Scientist: The target is a DUF4435 domain-containing protein from Brachyspira, possibly just one domain of it: MRIIVEGDSDKKFLECYLKYLNITNYTKIVAIGGKNNIINHIELKKEDFIIIFDADDDYNKSKINIENQLDKLNIKNDKIFLFPNNKDNGDLETLIEKIAIHKEVIHCYDNYTICIDSLINKIPNLKHQAKKSKVFAYMSGFGFKNNIKAEEFDLTPYADFDNIYLNDLKEFLLNIFK

The starting binder is a 67-residue minibinder: GVRLVSETPNIVRYEVDTPDQFEAGDEAVEALARRLGITPDEVYDLYDVSVAERKPGKLVIQLKKDN

Predicted complex (target, then binder):
């Protein structure tokens, strides 16, 4: 069973969360580099898979976009979860903000973003922060880097993995891997 | 036909003479497997395999080392 996600932050979060749930019977987590890149992935016919993406601004539109890409590949798969909770608009950042133990770190990042936003029109070539940069900043503040292996890091001191806001994701994962 | 078109330590790209992305993916994986002396299944475990570019009658397949 492959787990298909949008990006590296999603992959790192799930590596920690699956370890916490004692779920080990998956092949790998594939970060495909964006919500429109399902159409480009070769591995979708290699074995069975699940999709964990963001709902973003419109849950239904995001789900339809996934289904349309799968239809173009002639692949049937209904194992789809959209962050934060498979019903509301939002993303992994929405989920992390709800479960973060050190919300003051999230607040520091929000202040940095506000500061950068005030400078966008004053400094040539300055850009808004990338999607998921808040999640990456939070995790990297506790020593998580790109290429760190799942066995080398643990988010449980910094994210409340028993939070009821995670129940929809937990039930989705336990139903798939049990 | 399958030919190597670029290589970095973490990313290898093959151009494959087919518009079918699943056939092209398998051909690129087999080429890398032969080069590395490992099985195609081992390549799929170690690398993320995707279409990097679409050309008339051809596909460029990217194999990115899984981190």
């Amino acid at each position: 069973m492959r787990i298909i996600v949008e990006g590296d932050s999603d992959k790192k979060f799930l590596e920690c969360y699956l370890k916490y749930l004692n779920i080990t019977n998956y092949t790998k987590i594939v970060a495909i580099g964006g919500k429109n890149n399902i159409i480009n992935h070769i591995e979708l016919k290699k074995e069975d898979f699940i999709i964990i993406f963001d709902a973003d601004d419109d849950y239904n539109k995001s789900k339809i976009n996934i289904e349309n890409q799968l239809d173009k590949l002639n692949i049937k798969n209904d194992k789809i979860f959209l962050f934060p909770n498979n019903k509301d608009n939002g993303d992994l950042e929405t989920l992390i903000e709800k479960i973060a133990i050190h919300k003051e770190v999230i607040h520091c990042y929000d202040n940095y973003t506000i500061c950068i936003d005030s400078l966008i029109n004053k400094i040539p070539n300055l850009k808004h922060q990338a999607k998921k940069s808040k999640v990456f900043a939070y995790m990297s503040g506790f020593g998580f880097k790109n290429n760190i292996k799942a066995e080398e890091f643990d988010l449980t001191p910094y994210a409340d993995f028993d939070n009821i806001y995670l129940n929809d994701l937990k039930e989705f994962l336990l139903n798939i891997f049990k | 036909g399958v030919r190597l078109v670029s290589e970095t330590p973490n990313i290898v790209r093959y151009e494959v003479d087919t518009p079918d992305q699943f056939e092209a993916g398998d051909e690129a994986v087999e080429a890398l497997a032969r080069r590395l002396g490992i099985t195609p299944d081992e390549v799929y475990d170690l690398y993320d395999v995707s279409v990097a570019e679409r050309k008339p009658g051809k596909l460029v397949i990217q194999l990115k080392k899984d981190n």

Where do they meet?

Colleague: Binder strand 3 pairs with the backbone of target Asn40 and Ile42, while helix 1 lies against target Ile42, Lys45 and Leu73. Target Lys11, Lys28 and Lys46 form salt bridges. These structures, and the binding verdicts drawn from them, are computed rather than measured. Each candidate is compared with the reference, the best design so far.

Scientist: What does Asn67Pro do? That loop residue only grazes target Lys11.

Colleague: It is predicted to be neutral, so the reference stands. Proline makes no lasting contact, and there was probably little to lose.

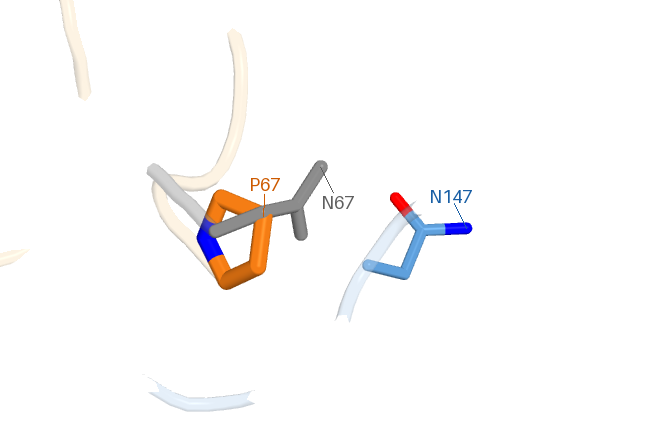
Asn67Pro near target Asn147, with the old side chain gray, the new one orange and target residues blue. Each close-up shows one of several predicted models, with close polar atoms joined by dashes; the discussion ignores those that don't recur across predictions.

Scientist: And Phe22Trp with Leu46Glu? Phe22, in helix 1, rests on target Ile42, Lys45 and Leu73; Leu46, in helix 2, has no regular partner.

Colleague: The pair is predicted to be beneficial and becomes the reference. Trp22 meets the same residues, while binder Glu46 stays unengaged. The larger ring may cover this greasy patch better, though neither change is isolated.

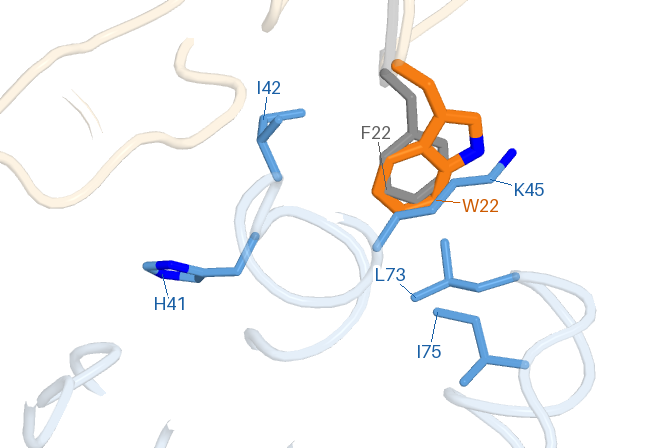
Phe22Trp with target Ile42, Lys45, Leu73 and Ile75.

Scientist: What about Val49Pro, in strand 3? Valine leans on target Ile42, and its backbone hydrogen-bonds to Ile42 and Glu43.

Colleague: The prediction is strongly deleterious, with no reliable binding pose. Proline lacks an amide hydrogen and constrains the backbone, which probably disrupts strand pairing.

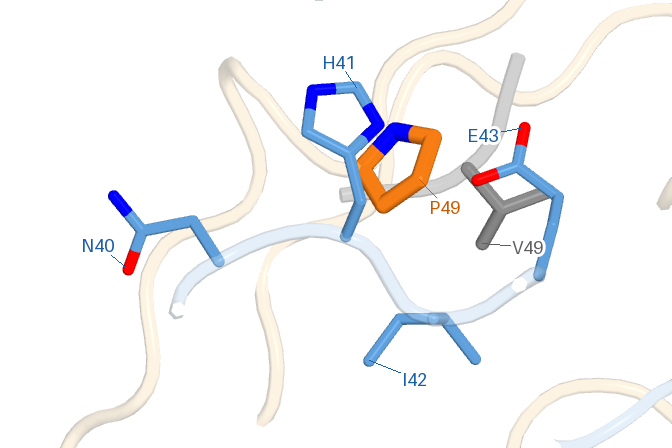
Val49Pro overlaid on the reference pose, beside target Asn40 to Glu43.

Scientist: Suppose Val49Pro comes with Pro40Glu and Ser50Phe. Binder Pro40, in helix 2, has no stable contact; Ser50 sits against target His41.

Colleague: That is predicted to be deleterious. Pro49 touches target Ile42 and Glu43 without the hydrogen bonds, Phe50 only brushes the target, and Glu40 finds no partner. Lost pairing is a likely cause; the contacts don't explain why a pose survives here.

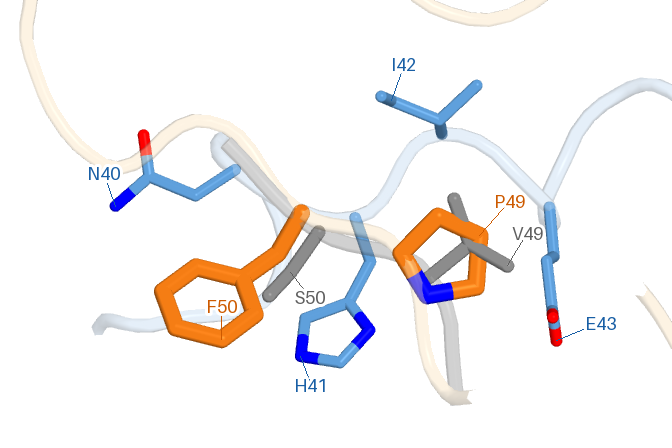
Val49Pro and Ser50Phe beside target Asn40 to Glu43.

Scientist: How does Val49His fare, at that same position against target Ile42?

Colleague: It is predicted to be deleterious. Histidine keeps the backbone bonds and touches target Ile42 and Glu43, but binder Asp48 loses its contact with target Val30. Side-chain shape seems to matter too, with compact, strand-favoring valine fitting better.

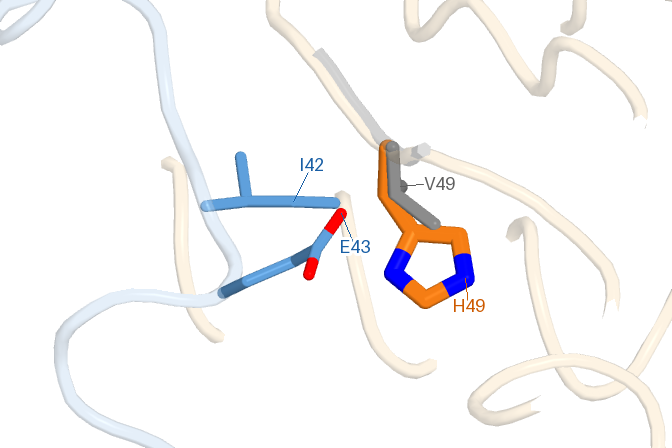
Val49His with target Ile42 and Glu43.

Scientist: Then Pro19Asp with Val49Pro? Pro19 is a loop residue with no regular target contact.

Colleague: This candidate is predicted to be severely deleterious, and no dependable pose emerges. Val49Pro alone does the same, so Pro19Asp need not be responsible.

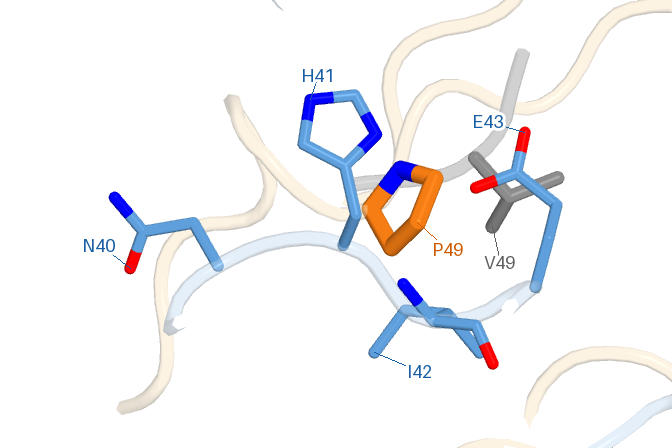
Val49Pro placed on the reference pose, near target Asn40 to Glu43.

Scientist: What about Gln21Met, in helix 1? Glutamine hydrogen-bonds to the backbone of target Ile39 and touches Ile42.

Colleague: The change is predicted to be beneficial, giving a new reference. Met21 gives up that bond and nestles against target Asn40, Ile42 and Leu73. Binder Val51 and Ile61 also gain contact with Ile42, and Val49 with target Glu43. A flexible, nonpolar chain apparently suits this patch better than an amide.

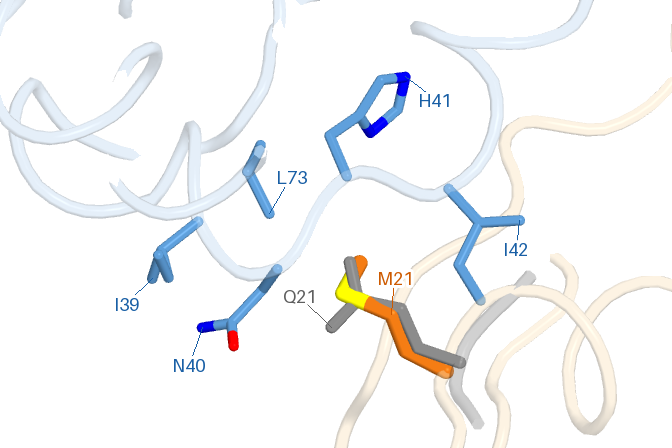
Gln21Met among target Ile39, Asn40, Ile42 and Leu73.

Scientist: Take Val29Ala, Tyr44Phe and Asp66Ser together. Val29, in helix 1, has no partner. Tyr44, in helix 2, touches target Glu43 and Lys46, its backbone bonding to Arg2 and Lys28. Loop residue Asp66 forms a salt bridge with target Lys11.

Colleague: Together they are predicted to be beneficial, and all carry forward. Phe44 keeps the backbone bonds and lies on target Ile42 and Lys46, Ser66 hydrogen-bonds to target Lys28, and Ala29 remains unengaged. The new Val49 and Val51 contacts disappear. Dropping the hydroxyl may let the ring settle onto Ile42, but the credit cannot be divided.

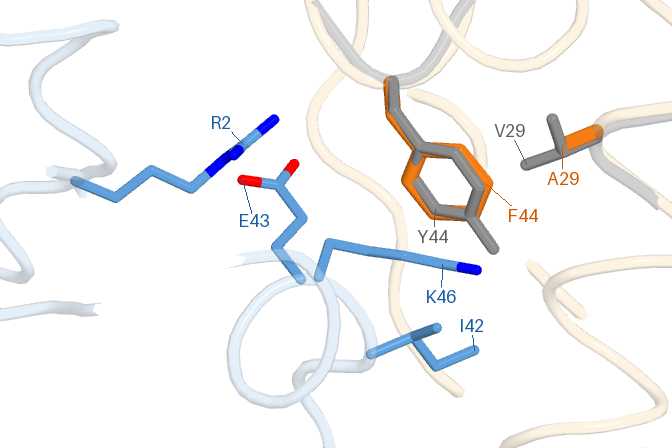
Tyr44Phe and Val29Ala, with target Arg2, Ile42, Glu43 and Lys46.

Scientist: And Val49Gln, Arg54Glu and Asn67Asp? Val49 pairs with target Ile42. Arg54, also in strand 3, hydrogen-bonds to target Asn40 and the Ile39 backbone, and Asn67 now has a backbone bond to target Lys11.

Colleague: They are predicted to be highly deleterious, leaving no credible pose. Glutamate cannot donate arginine's hydrogen bonds, and glutamine may fit less well than valine. Either could contribute, as could Asn67Asp.

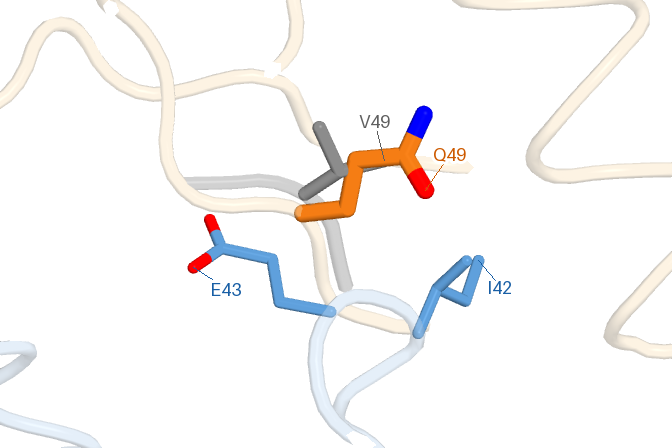
Val49Gln superimposed on the reference pose, with target Ile42 and Glu43.

Scientist: What of Pro19Thr with Glu27Arg, in helix 1? Neither original residue holds on to the target.

Colleague: Neutral is the prediction, and the reference stays. Neither replacement engages the target, and a new backbone bond from binder Ser66 to target Lys11 brings no clear gain.

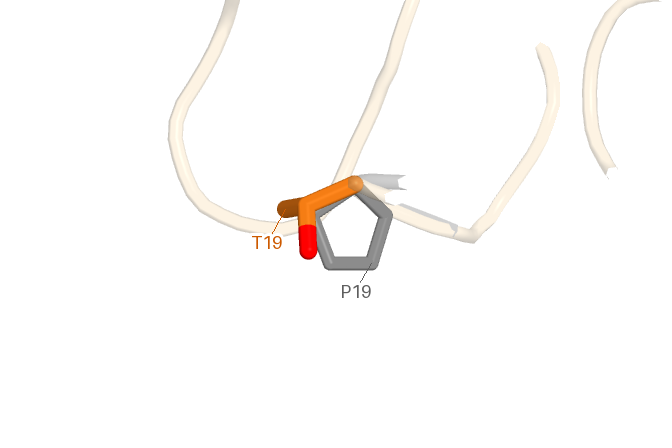
Pro19Thr, with no target residue near enough to draw.

Scientist: And Glu27Arg alone?

Colleague: It is also predicted to be neutral. Arginine finds no partner either, which probably explains why reversing the charge is tolerated.

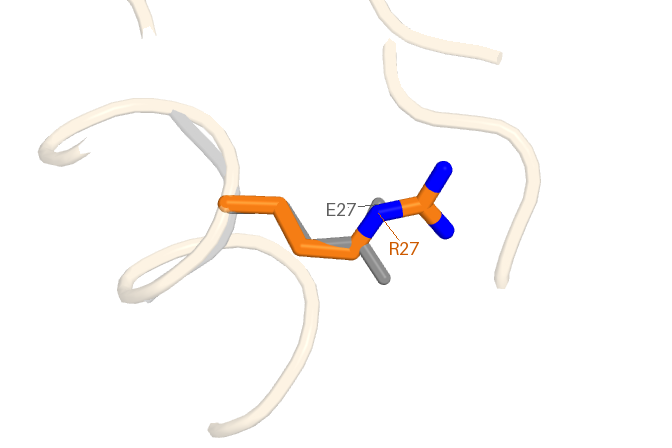
Glu27Arg, with no target residue within drawing range.

Scientist: What happens with Trp22Val? The ring covers target Ile42, Lys45 and Leu73.

Colleague: Valine is predicted to be deleterious. It reaches only Lys45, and binder Val49 loses its packing against Ile42, although Met21 picks up target His41. This patch seems to need a large side chain.

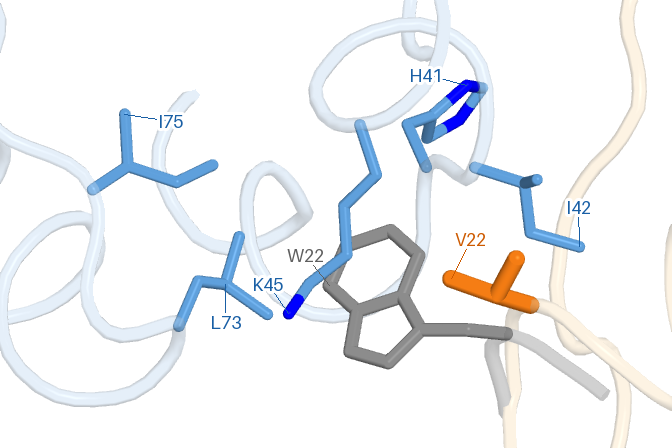
Trp22Val with target Ile42, Lys45, Leu73 and Ile75.

Scientist: How about Val51His, in strand 3? Valine rests on target Asn40, and their backbones hydrogen-bond.

Colleague: A strongly deleterious effect is predicted, with no trustworthy pose. The bulkier, polar ring may prevent the close approach that pairing requires.

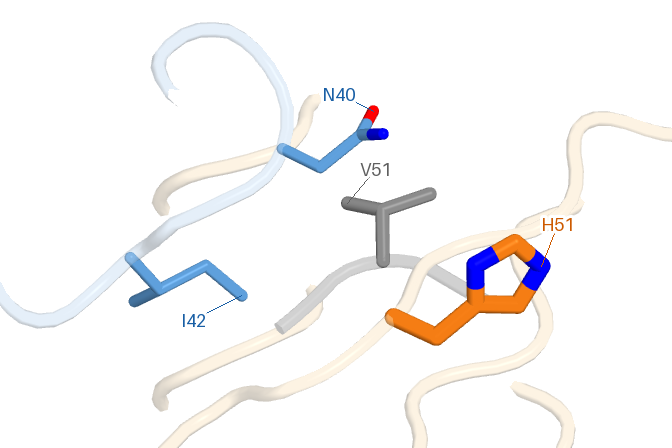
Val51His overlaid on the reference pose, beside target Asn40 and Ile42.

Scientist: And Met21Gly with Ser50Ala? Met21 contacts target Asn40, Ile42 and Leu73, and Ser50 contacts His41.

Colleague: The combination is predicted to be very deleterious. Ala50 still meets His41, but Gly21 hardly reaches Ile42. Binder Phe44 trades Ile42 for target Glu43, and Arg54 loses its bond to target Ile39. Glycine probably leaves a hole and loosens the helix, though alanine may share the blame.

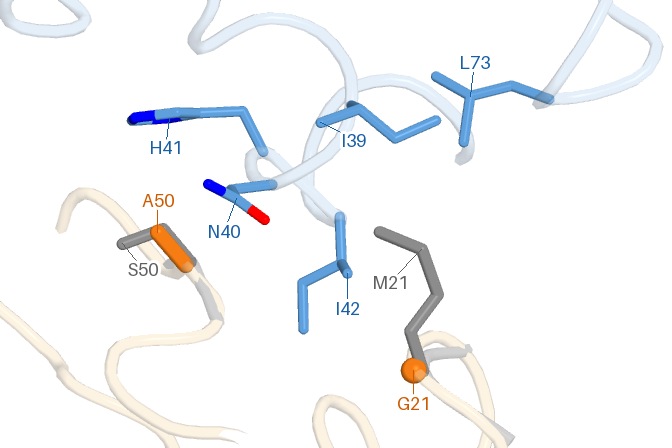
Met21Gly and Ser50Ala, with target Ile39 to Ile42 and Leu73.

Scientist: What does Ser50Thr do at that His41 contact?

Colleague: It is predicted to be deleterious. Threonine still touches target His41, and binder Val51 regains target Ile42, but Asp48 loses target Val30. The added methyl might nudge the strand; the contacts give no firm explanation.

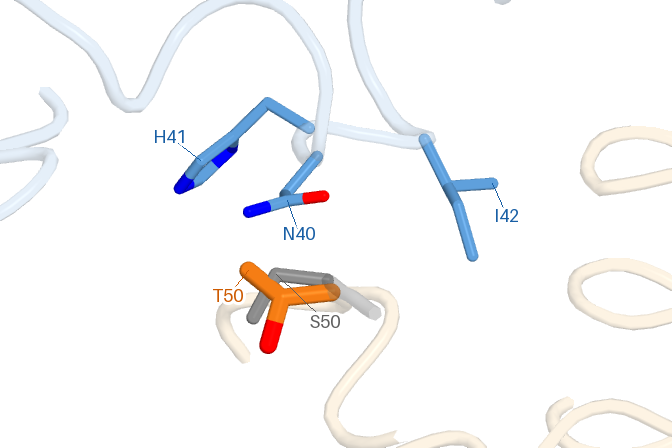
Ser50Thr beside target Asn40, His41 and Ile42.

Scientist: Consider Asp26Ser with Asp48Glu. Asp26, in helix 1, forms a salt bridge with target Lys46. Asp48, in strand 3, forms one with target Lys28, touches Val30, and has a backbone bond to Glu43 despite their like charges.

Colleague: These are predicted to be sharply deleterious, and no convincing pose results. Serine cannot make the salt bridge, while the longer glutamate may crowd target Glu43. Their effects cannot be separated.

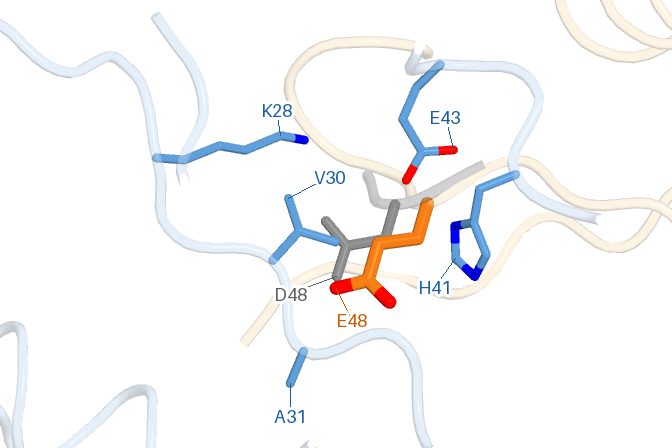
Asp48Glu placed among target Lys28, Val30, Ala31, His41 and Glu43.

Scientist: And Asn10Arg, Glu23Lys and Leu63Val? They sit in a loop, helix 1 and strand 4, none in sustained contact with the target.

Colleague: The set is predicted to be beneficial and becomes the reference. The replacements make no lasting contacts either, but binder Ser66 and Asn67 gain hydrogen bonds to target Lys11. The effect may be indirect; the contacts don't reveal its source.

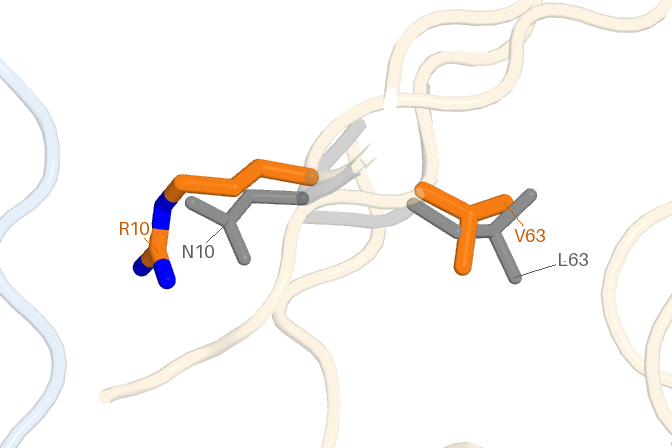
Asn10Arg and Leu63Val, with no target residue close enough to show.

Scientist: Which design is best overall?

Colleague: That one, with a confidently modelled interface and predicted binding far better than the start's. It carries Asn10Arg, Gln21Met, Phe22Trp, Glu23Lys, Val29Ala, Tyr44Phe, Leu46Glu, Leu63Val and Asp66Ser: GVRLVSETPRIVRYEVDTPDMWKAGDEAAEALARRLGITPDEVFDEYDVSVAERKPGKLVIQVKKSN

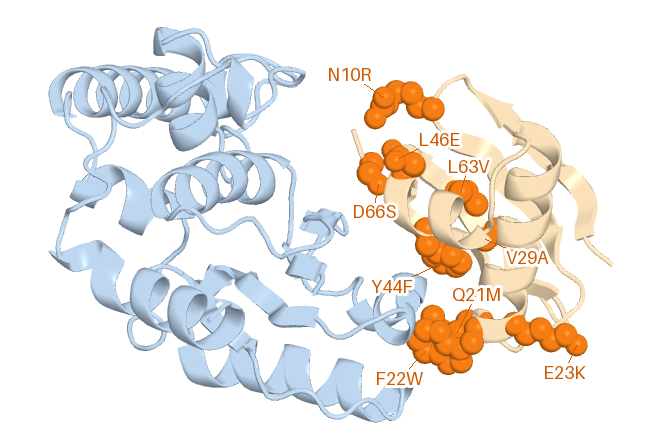
The final complex, with the target pale blue, the binder pale orange and side chains that differ from the start as orange spheres.

Scientist: So what does this target want from a binder?

Colleague: The predictions favor a strand paired with the backbone of target Asn40 and Ile42, with compact valines at binder positions 49 and 51 and serine between them. They also favor nonpolar cover around target Ile42: methionine at 21 and a large aromatic at 22, both reaching Leu73, plus phenylalanine at 44.

Around that core, the best design has binder Asp26, Asp45 and Asp48 facing target Lys46, Arg2 and Lys28, respectively, and Arg54 donating hydrogen bonds to target Ile39 and Asn40, although none of these is varied alone. Binder positions 19 and 27 appear tolerant. The predictions argue against proline at 49, bulkier replacements at 49 to 51, and small side chains at 21 or 22.